Biochemist: Which surface of the CRISPR-associated endoribonuclease Cas2, from a Chloroflexota bacterium, does this antibody Fv cover?

Target: MSAATYLRILPSSCLNLVDVLVTYDIADTEGTGQSRLRRVSGICEKYGQRVQFSVFECRLSNTKLAHMIGEIEEVIDRRRDSVIVYRFPGAAEDAKIKLGRKESRKLGEPWVF

Starting design: VH: QVQLQQSGAELVRPGTSVKMSCKAAGYTFHIIIMGWIKQRPGHGLEWIGDIILNLQVINYNEKFKVKATLTADTSSVTAYMQLSSLTSEDSAIYYCTRSHSGLFFYWGQGTLVTVSA VL: DIVMTQSPSSLAMSVGQKVTLSCKSSQSLLSSSKHGNYLAWYQQKPGQSPKMLVYFAKKRQSGVPDRFIGSGSGTDFTLTISSVQAEDLADYFCQQAYDDPLTFGAGTKLELK

Predicted starting complex, target first:
Amino acid sequence: MSAATYLRILPSSCLNLVDVLVTYDIADTEGTGQSRLRRVSGICEKYGQRVQFSVFECRLSNTKLAHMIGEIEEVIDRRRDSVIVYRFPGAAEDAKIKLGRKESRKLGEPWVF
Amino acid sequence: QVQLQQSGAELVRPGTSVKMSCKAAGYTFHIIIMGWIKQRPGHGLEWIGDIILNLQVINYNEKFKVKATLTADTSSVTAYMQLSSLTSEDSAIYYCTRSHSGLFFYWGQGTLVTVSA
Amino acid sequence: DIVMTQSPSSLAMSVGQKVTLSCKSSQSLLSSSKHGNYLAWYQQKPGQSPKMLVYFAKKRQSGVPDRFIGSGSGTDFTLTISSVQAEDLADYFCQQAYDDPLTFGAGTKLELK
């Protein structure tokens, strides 16, 4: 990674951060899963940014990543729910292609590739 | 029962490198976070860093970033630590750990490293 | 870095006495999560590796006797041994997991008088 790319992606105060994608599928959302879904969503909102209904991007230190995962583990039903955490090798912006709306709920903004 | 088995004691010369291992057995958890802690008499316990095996995400204490290199083999659930450019200050017991939320629930038996001329 | 300060540095006690060990952090370890405080206590007997006694400030690890009681919040934490046994003679360390780098206190040595 070039020095210029490094500085643009990772500010000097945040050199030990990792970008992850959190996806989840909570069972029984009409019953006992309703509460679990709210709590998983709330945890993910505390640690990251929602990019789809059940998908969050997070930029975290390893300690904060461990905190988020631990909180999620305590909420989910391990037999019924699915939560998957994907690691980006670098900045999330460099590892994705956006199609359609560029930001949630912001219609009319120009296309940025 | 979760058990961490570390490689044996090492007697090495200054300026060389040493690589130690830590194998986890009895795992039932989904995520595997293994770490390393240095202990010297009079210096207490110092966290070196950790690795999330599944993601191969490595976090170093900045103090050890040049000295230590953490790697892991996810399939064998084995963490490795290499110490480079050894000096007498690197003589210590090195513990591997299994953590959850940054807290060290399980500890290996330790690997004694002795650096002498 | 979060500095962990333990007191006393050493303590000599008779079997059956109540022991109170102090751990203070340079900043709050309290999170908004259900976990509360990101703090643990460890016991290290001579020639042995450390063993966790208490996690999240107050939760006793499985297999740890009831006489070990963790308490406190924020910056002030206490490990109480309600009735010291001969096997409790060890070094005791606190450790924070609130932020990187993870740090330990210098320890308290408990000796039998």

Structural biologist: Mainly a helical face from Asn62 to Glu74, plus Val18 and Arg87 on strands. Binder residues are marked HC (heavy chain) or LC (light chain) and numbered sequentially along each; unmarked residues are the target's. Every structure and outcome here is predicted, with no binding measurements involved.

Biochemist: What comes of HC leucine 55 to glutamate, HC asparagine 59 to glutamine, LC tyrosine 38 to lysine and LC tyrosine 98 to serine?

Structural biologist: The originals contact Arg87, Asn62, His67 and Lys64, respectively. This design scores far below the start, which remains the incumbent. No reliable pose emerges, so blame cannot be assigned.

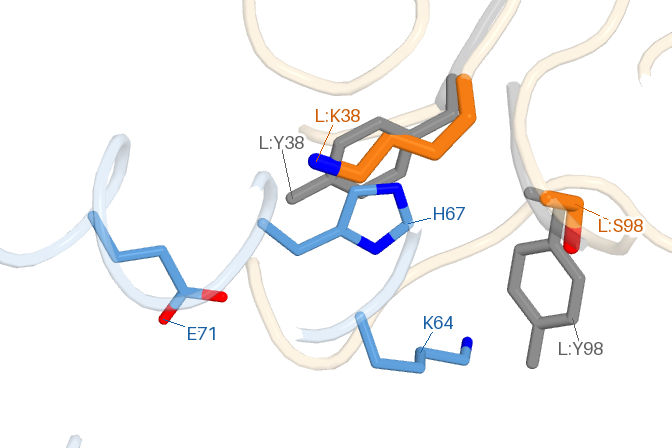
LC tyrosine 38 to lysine and LC tyrosine 98 to serine, overlaid on the earlier pose near Lys64, His67 and Glu71 (old side chains gray, new orange, target blue). In every panel, a dashed line is a polar contact in that particular model; the description keeps to bonds found in a majority of the models.

Biochemist: And HC glutamine 56 to glutamate, HC asparagine 59 to serine, HC serine 101 to phenylalanine and LC tyrosine 38 to threonine?

Structural biologist: HC Gln56 makes a backbone hydrogen bond with Arg87, HC Asn59 meets Asn62, HC Ser101 grazes the helix, and LC Tyr38 rests against His67. The design scores level with the incumbent, which stays. HC Phe101 adds packing against His67, Gly70 and Glu74, perhaps offset by HC His100 losing its bond to Glu73.

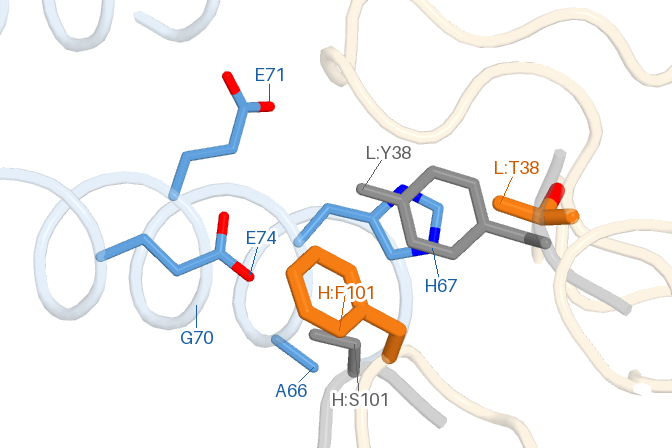
HC serine 101 to phenylalanine and LC tyrosine 38 to threonine, near His67, Gly70 and Glu74.

Biochemist: What about LC alanine 97 to glycine?

Structural biologist: The alanine has a backbone hydrogen bond with His67. The design outperforms the start in silico and becomes the incumbent. Glycine keeps that bond, so contacts leave the gain unexplained; added backbone freedom may help.

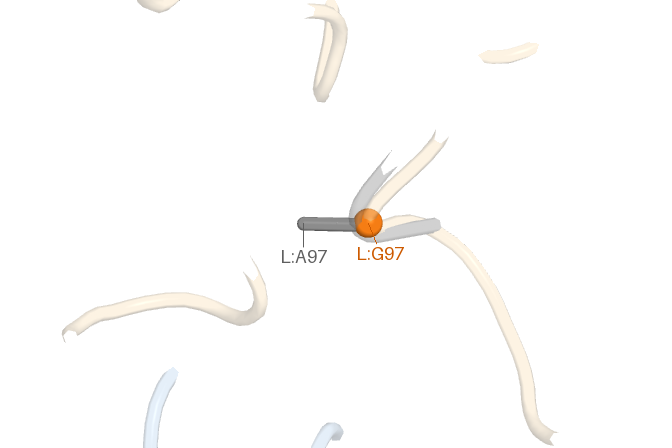
LC alanine 97 to glycine, with no target residue close enough to draw.

Biochemist: How about HC valine 57 to leucine, HC histidine 100 to tyrosine, HC glycine 102 to methionine and LC serine 32 to glutamate?

Structural biologist: HC Val57 lies against Val18 and Arg87, HC His100 hydrogen-bonds to Glu73, HC Gly102 skims Thr63, and LC Ser32 bonds to Lys46. The modelled interaction gets stronger, and all four carry forward. HC Leu57 keeps valine's contacts, HC Tyr100 retains the bond while covering Gly70 and Glu73, and HC Met102 reaches Asn62, Thr63 and Ala66. The extra buried surface plausibly outweighs losses such as the Lys46 bond.

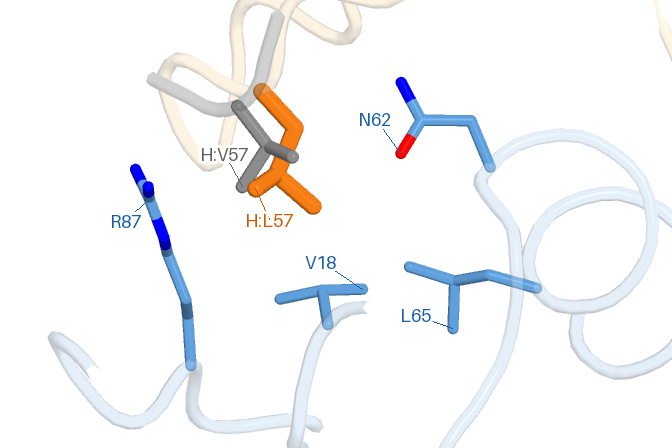
HC valine 57 to leucine, among Val18, Asn62, Leu65 and Arg87.

Biochemist: Take HC leucine 57 to tyrosine, HC tyrosine 100 to tryptophan, LC tyrosine 38 to isoleucine and LC glycine 97 to alanine.

Structural biologist: The HC residues cover Val18 and Arg87, and Gly70 and Glu73; both LC residues contact His67. The design scores far below the incumbent. The replacements keep most contacts, but HC Gln56 loses its Arg87 bond. Larger rings may displace neighbours, and alanine reverses an earlier gain.

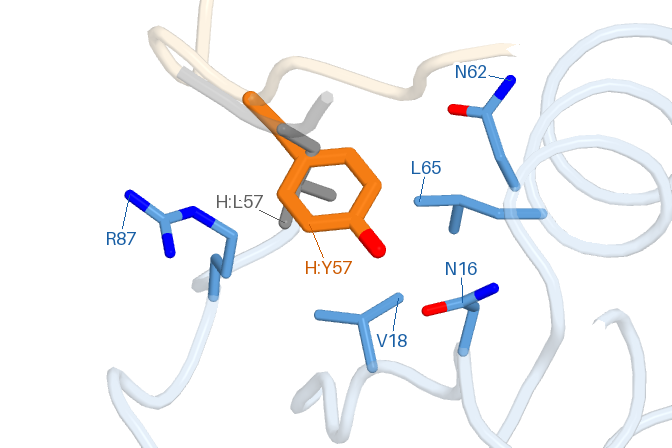
HC leucine 57 to tyrosine, near Val18, Asn62 and Arg87.

Biochemist: What of HC isoleucine 58 to glutamine, LC histidine 35 to arginine, LC tyrosine 98 to arginine and LC aspartate 100 to tyrosine?

Structural biologist: HC Ile58 brushes Asn62, LC His35 covers Gly70, Glu71 and Glu74, and the other two hydrogen-bond with Lys64 and Thr63. A much weaker binder is expected. The pose shifts, LC Arg35 finds no lasting contact, and both bonds give way to other contacts. Positive charge seemingly cannot replace a ring here, despite the nearby glutamates.

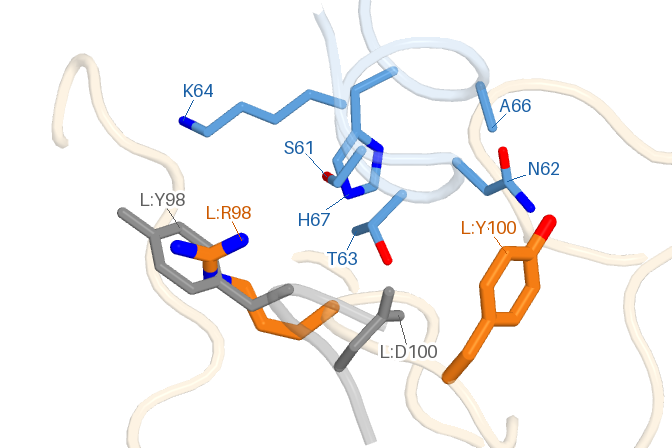
LC tyrosine 98 to arginine and LC aspartate 100 to tyrosine, near Thr63, Lys64 and His67.

Biochemist: And HC isoleucine 52 to glutamine, LC histidine 35 to tyrosine, LC tyrosine 38 to threonine and LC leucine 102 to histidine?

Structural biologist: In order, these touch Asn62, the Gly70 patch, His67 and, faintly, Thr63. The design underperforms badly in silico and has no dependable pose. Making two hydrophobic positions polar may contribute.

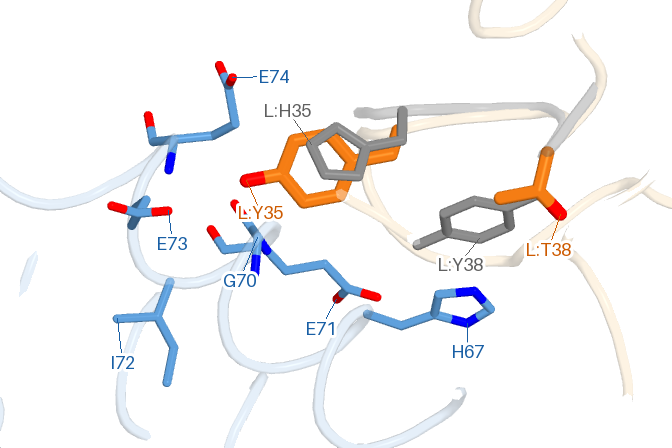
LC histidine 35 to tyrosine and LC tyrosine 38 to threonine, overlaid on the earlier pose near His67, Gly70 and Glu71.

Biochemist: Consider HC glutamine 56 to methionine, LC tyrosine 98 to aspartate, LC aspartate 99 to arginine and LC aspartate 100 to glutamate.

Structural biologist: HC Gln56 bonds with Arg87, LC Tyr98 with Lys64 and LC Asp100 with Thr63, which LC Asp99 only grazes. The modelled interaction gets much weaker, and placement is uncertain. Rearranging charges across neighbouring positions could unsettle that LC loop.

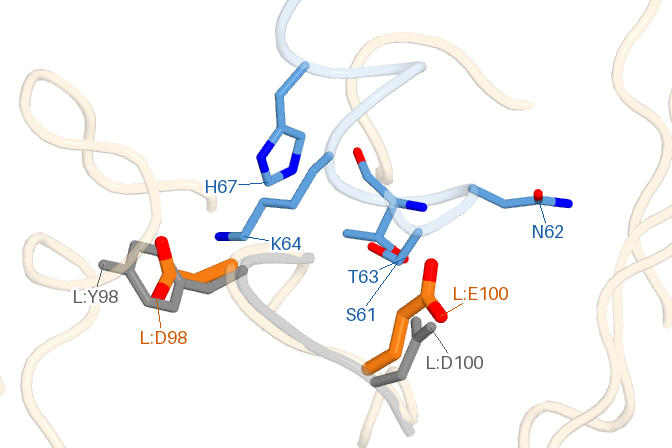
LC aspartate 100 to glutamate and LC tyrosine 98 to aspartate, overlaid on the earlier pose near Thr63 and Lys64.

Biochemist: What happens with HC asparagine 59 to tyrosine, HC serine 101 to isoleucine, LC serine 33 to arginine and LC tyrosine 38 to aspartate?

Structural biologist: HC Asn59 meets Asn62, HC Ser101 skims the helix, LC Ser33 touches Glu71, and LC Tyr38 sits against His67. The design scores far below the incumbent, without a trustworthy pose. Crowding beside Asn62 or repulsion near Glu71 is conceivable.

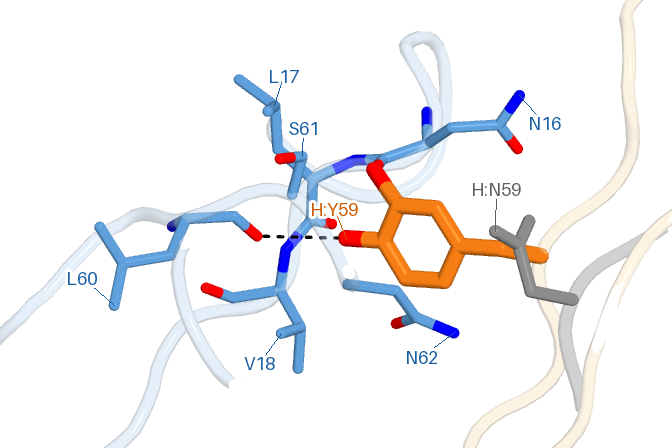
HC asparagine 59 to tyrosine, near Val18, Ser61 and Asn62.

Biochemist: And LC histidine 35 to phenylalanine alone?

Structural biologist: The histidine lies across Gly70, Glu71 and Glu74. The modelled interaction is essentially unchanged, and the incumbent stays. Phenylalanine covers the same residues, suggesting that histidine's flat shape matters more than its polarity.

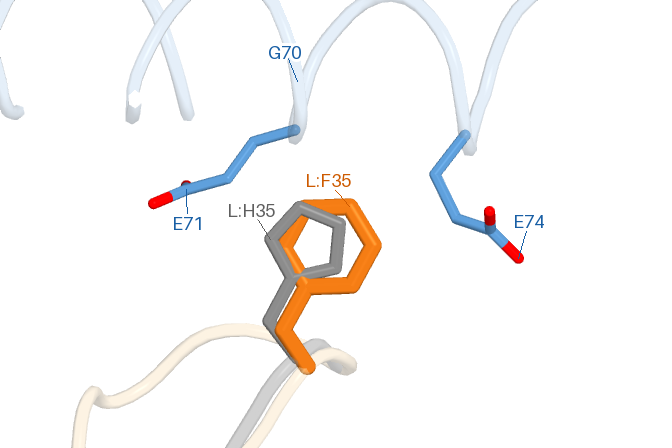
LC histidine 35 to phenylalanine, against Gly70, Glu71 and Glu74.

Biochemist: How about HC leucine 57 to phenylalanine, HC asparagine 59 to aspartate, HC tyrosine 100 to phenylalanine and LC tyrosine 38 to phenylalanine?

Structural biologist: The first two contact the Val18 and Asn62 region, HC Tyr100 bonds to Glu73, and LC Tyr38 meets His67. This is expected to be a far weaker binder. No pose is convincing, though removing both tyrosine hydroxyls could cost polar anchoring.

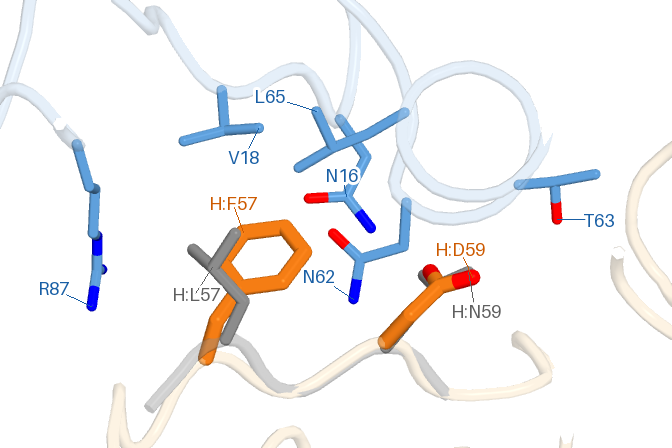
HC leucine 57 to phenylalanine and HC asparagine 59 to aspartate, overlaid on the earlier pose near Val18, Asn62 and Arg87.

Biochemist: Take HC asparagine 59 to histidine, HC tyrosine 100 to phenylalanine, LC tyrosine 38 to lysine and LC tyrosine 98 to alanine.

Structural biologist: Their present partners are Asn62, Glu73, His67 and Lys64, respectively. In silico, the design greatly underperforms the incumbent. The binder shifts and LC Lys38 forms a salt bridge with Glu74, apparently too little to repay lost hydrogen bonds with Glu73, Lys64 and Arg87.

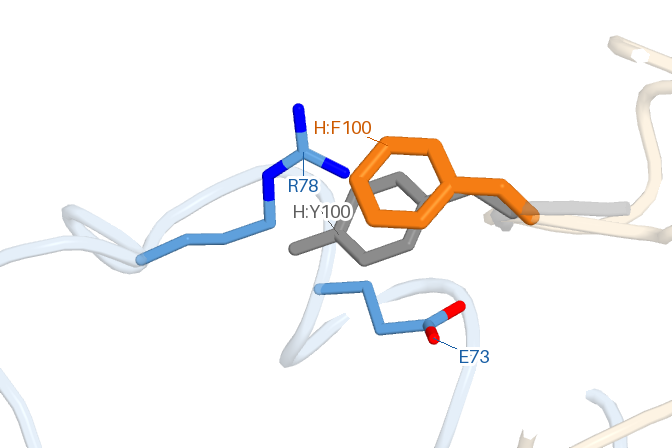
HC tyrosine 100 to phenylalanine near Glu73 and Arg78, with the old binder overlaid on the new pose.

Biochemist: What of HC asparagine 59 to serine, HC serine 99 to alanine, LC lysine 34 to proline and LC histidine 35 to phenylalanine?

Structural biologist: HC Asn59 touches Asn62 and LC His35 the Gly70 patch; the others lack stable target contacts. The design scores above the incumbent and replaces it. The replacements keep those contacts, and HC Asp50 regains a hydrogen bond to Asn62. Serine may leave room for that bond and proline may stiffen its loop, but neither is tested alone.

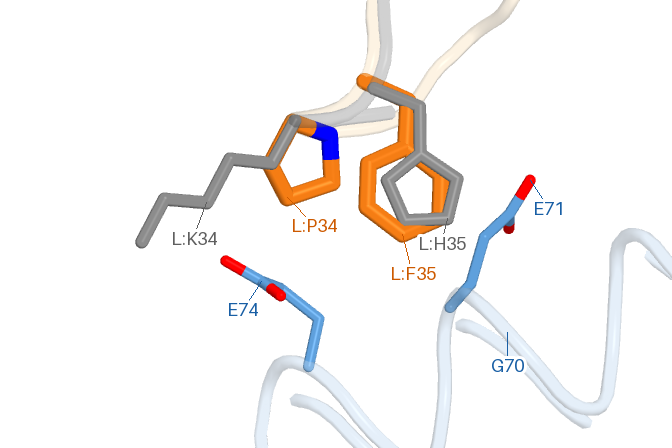
LC histidine 35 to phenylalanine and LC lysine 34 to proline, near Gly70, Glu71 and Glu74.

Biochemist: And HC leucine 55 to valine, HC tyrosine 100 to phenylalanine, LC phenylalanine 35 to aspartate and LC tyrosine 38 to glycine?

Structural biologist: HC Leu55 holds Arg87, both rings HC Tyr100 and LC Phe35 cover Gly70, and LC Tyr38 contacts His67 and bonds to Glu71. The modelled interaction weakens sharply. In a different pose, HC Val55 and LC Gly38 disengage, while HC Phe100 moves to Glu71 and Glu74. LC Asp35 leaves those glutamates, possibly repelled.

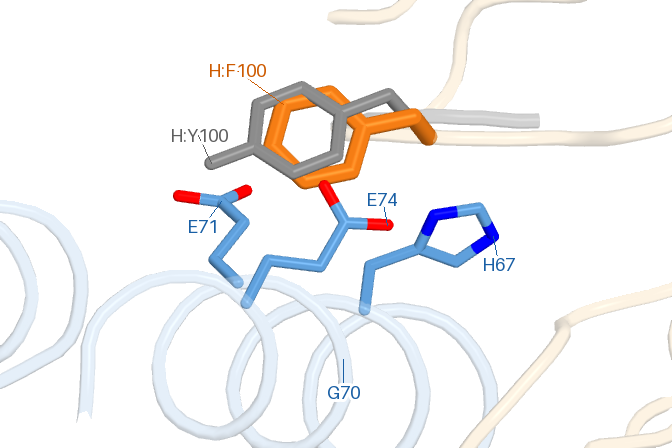
HC tyrosine 100 to phenylalanine near Glu71 and Glu74, with the old binder overlaid on the new pose.

Biochemist: Consider HC isoleucine 58 to threonine, HC tyrosine 100 to phenylalanine, LC glycine 97 to glutamate and LC tyrosine 98 to methionine.

Structural biologist: HC Ile58 grazes Asn62; the others hydrogen-bond with Glu73, His67 and Lys64, respectively. The design scores far below the incumbent, with no credible pose. Losing the hydroxyl and replacing the favored glycine are both suspects.

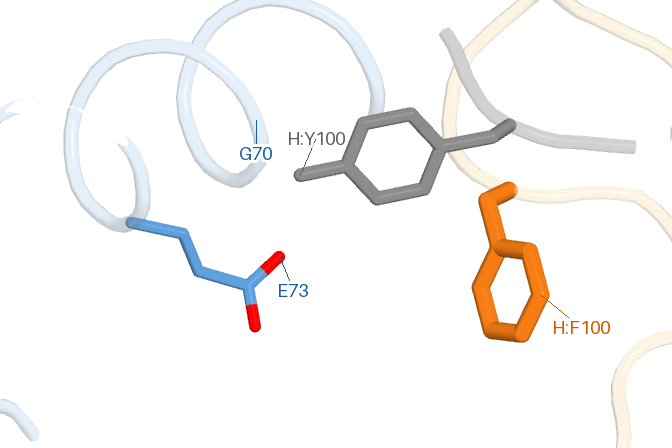
HC tyrosine 100 to phenylalanine, overlaid on the earlier pose near Gly70 and Glu73.

Biochemist: What about HC isoleucine 33 to asparagine?

Structural biologist: The isoleucine makes only glancing contact with Ala66. The design is expected to be a much weaker binder, and its pose is unresolved. So slight a contact hardly explains that; the hydrophobic side chain may support the surrounding loops.

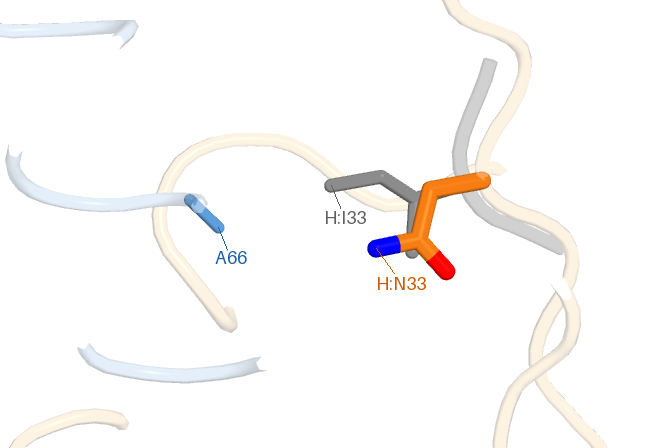
HC isoleucine 33 to asparagine, overlaid on the earlier pose near Ala66.

Biochemist: Which design is best overall?

Structural biologist: The incumbent, which scores far above the start and has a confidently predicted interface. It carries HC Leu57, Ser59, Ala99, Tyr100 and Met102, with LC Glu32, Pro34, Phe35 and Gly97.

Final design: VH: QVQLQQSGAELVRPGTSVKMSCKAAGYTFHIIIMGWIKQRPGHGLEWIGDIILNLQLISYNEKFKVKATLTADTSSVTAYMQLSSLTSEDSAIYYCTRAYSMLFFYWGQGTLVTVSA VL: DIVMTQSPSSLAMSVGQKVTLSCKSSQSLLSESPFGNYLAWYQQKPGQSPKMLVYFAKKRQSGVPDRFIGSGSGTDFTLTISSVQAEDLADYFCQQGYDDPLTFGAGTKLELK

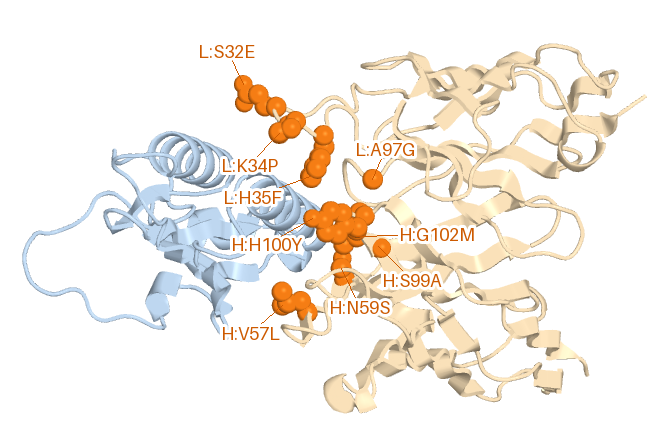
The final complex, with the target pale blue, the binder pale orange and side chains that differ from the start as orange spheres.

Biochemist: So what does this target want from a binder?

Structural biologist: The predictions favor aliphatic packing around Val18, Arg87 and the start of the helix, from HC Ile52, Leu55, Leu57 and Met102, with small HC Ser59 beside Asn62. They favor flat rings over Gly70, which has no side chain: HC Tyr100, also bonding to Glu73, and histidine or phenylalanine at LC 35. LC Tyr38, Tyr98 and Asp100 supply hydrogen bonds with Glu71, Lys64 and Thr63.

Single substitutions give the clearest advice: prefer glycine to alanine at LC 97, and keep isoleucine at HC 33. Evidence from combinations is less certain, but argues against aromatics at HC 57 or 59, charge at LC 35, and replacing HC Tyr100 or LC Tyr98.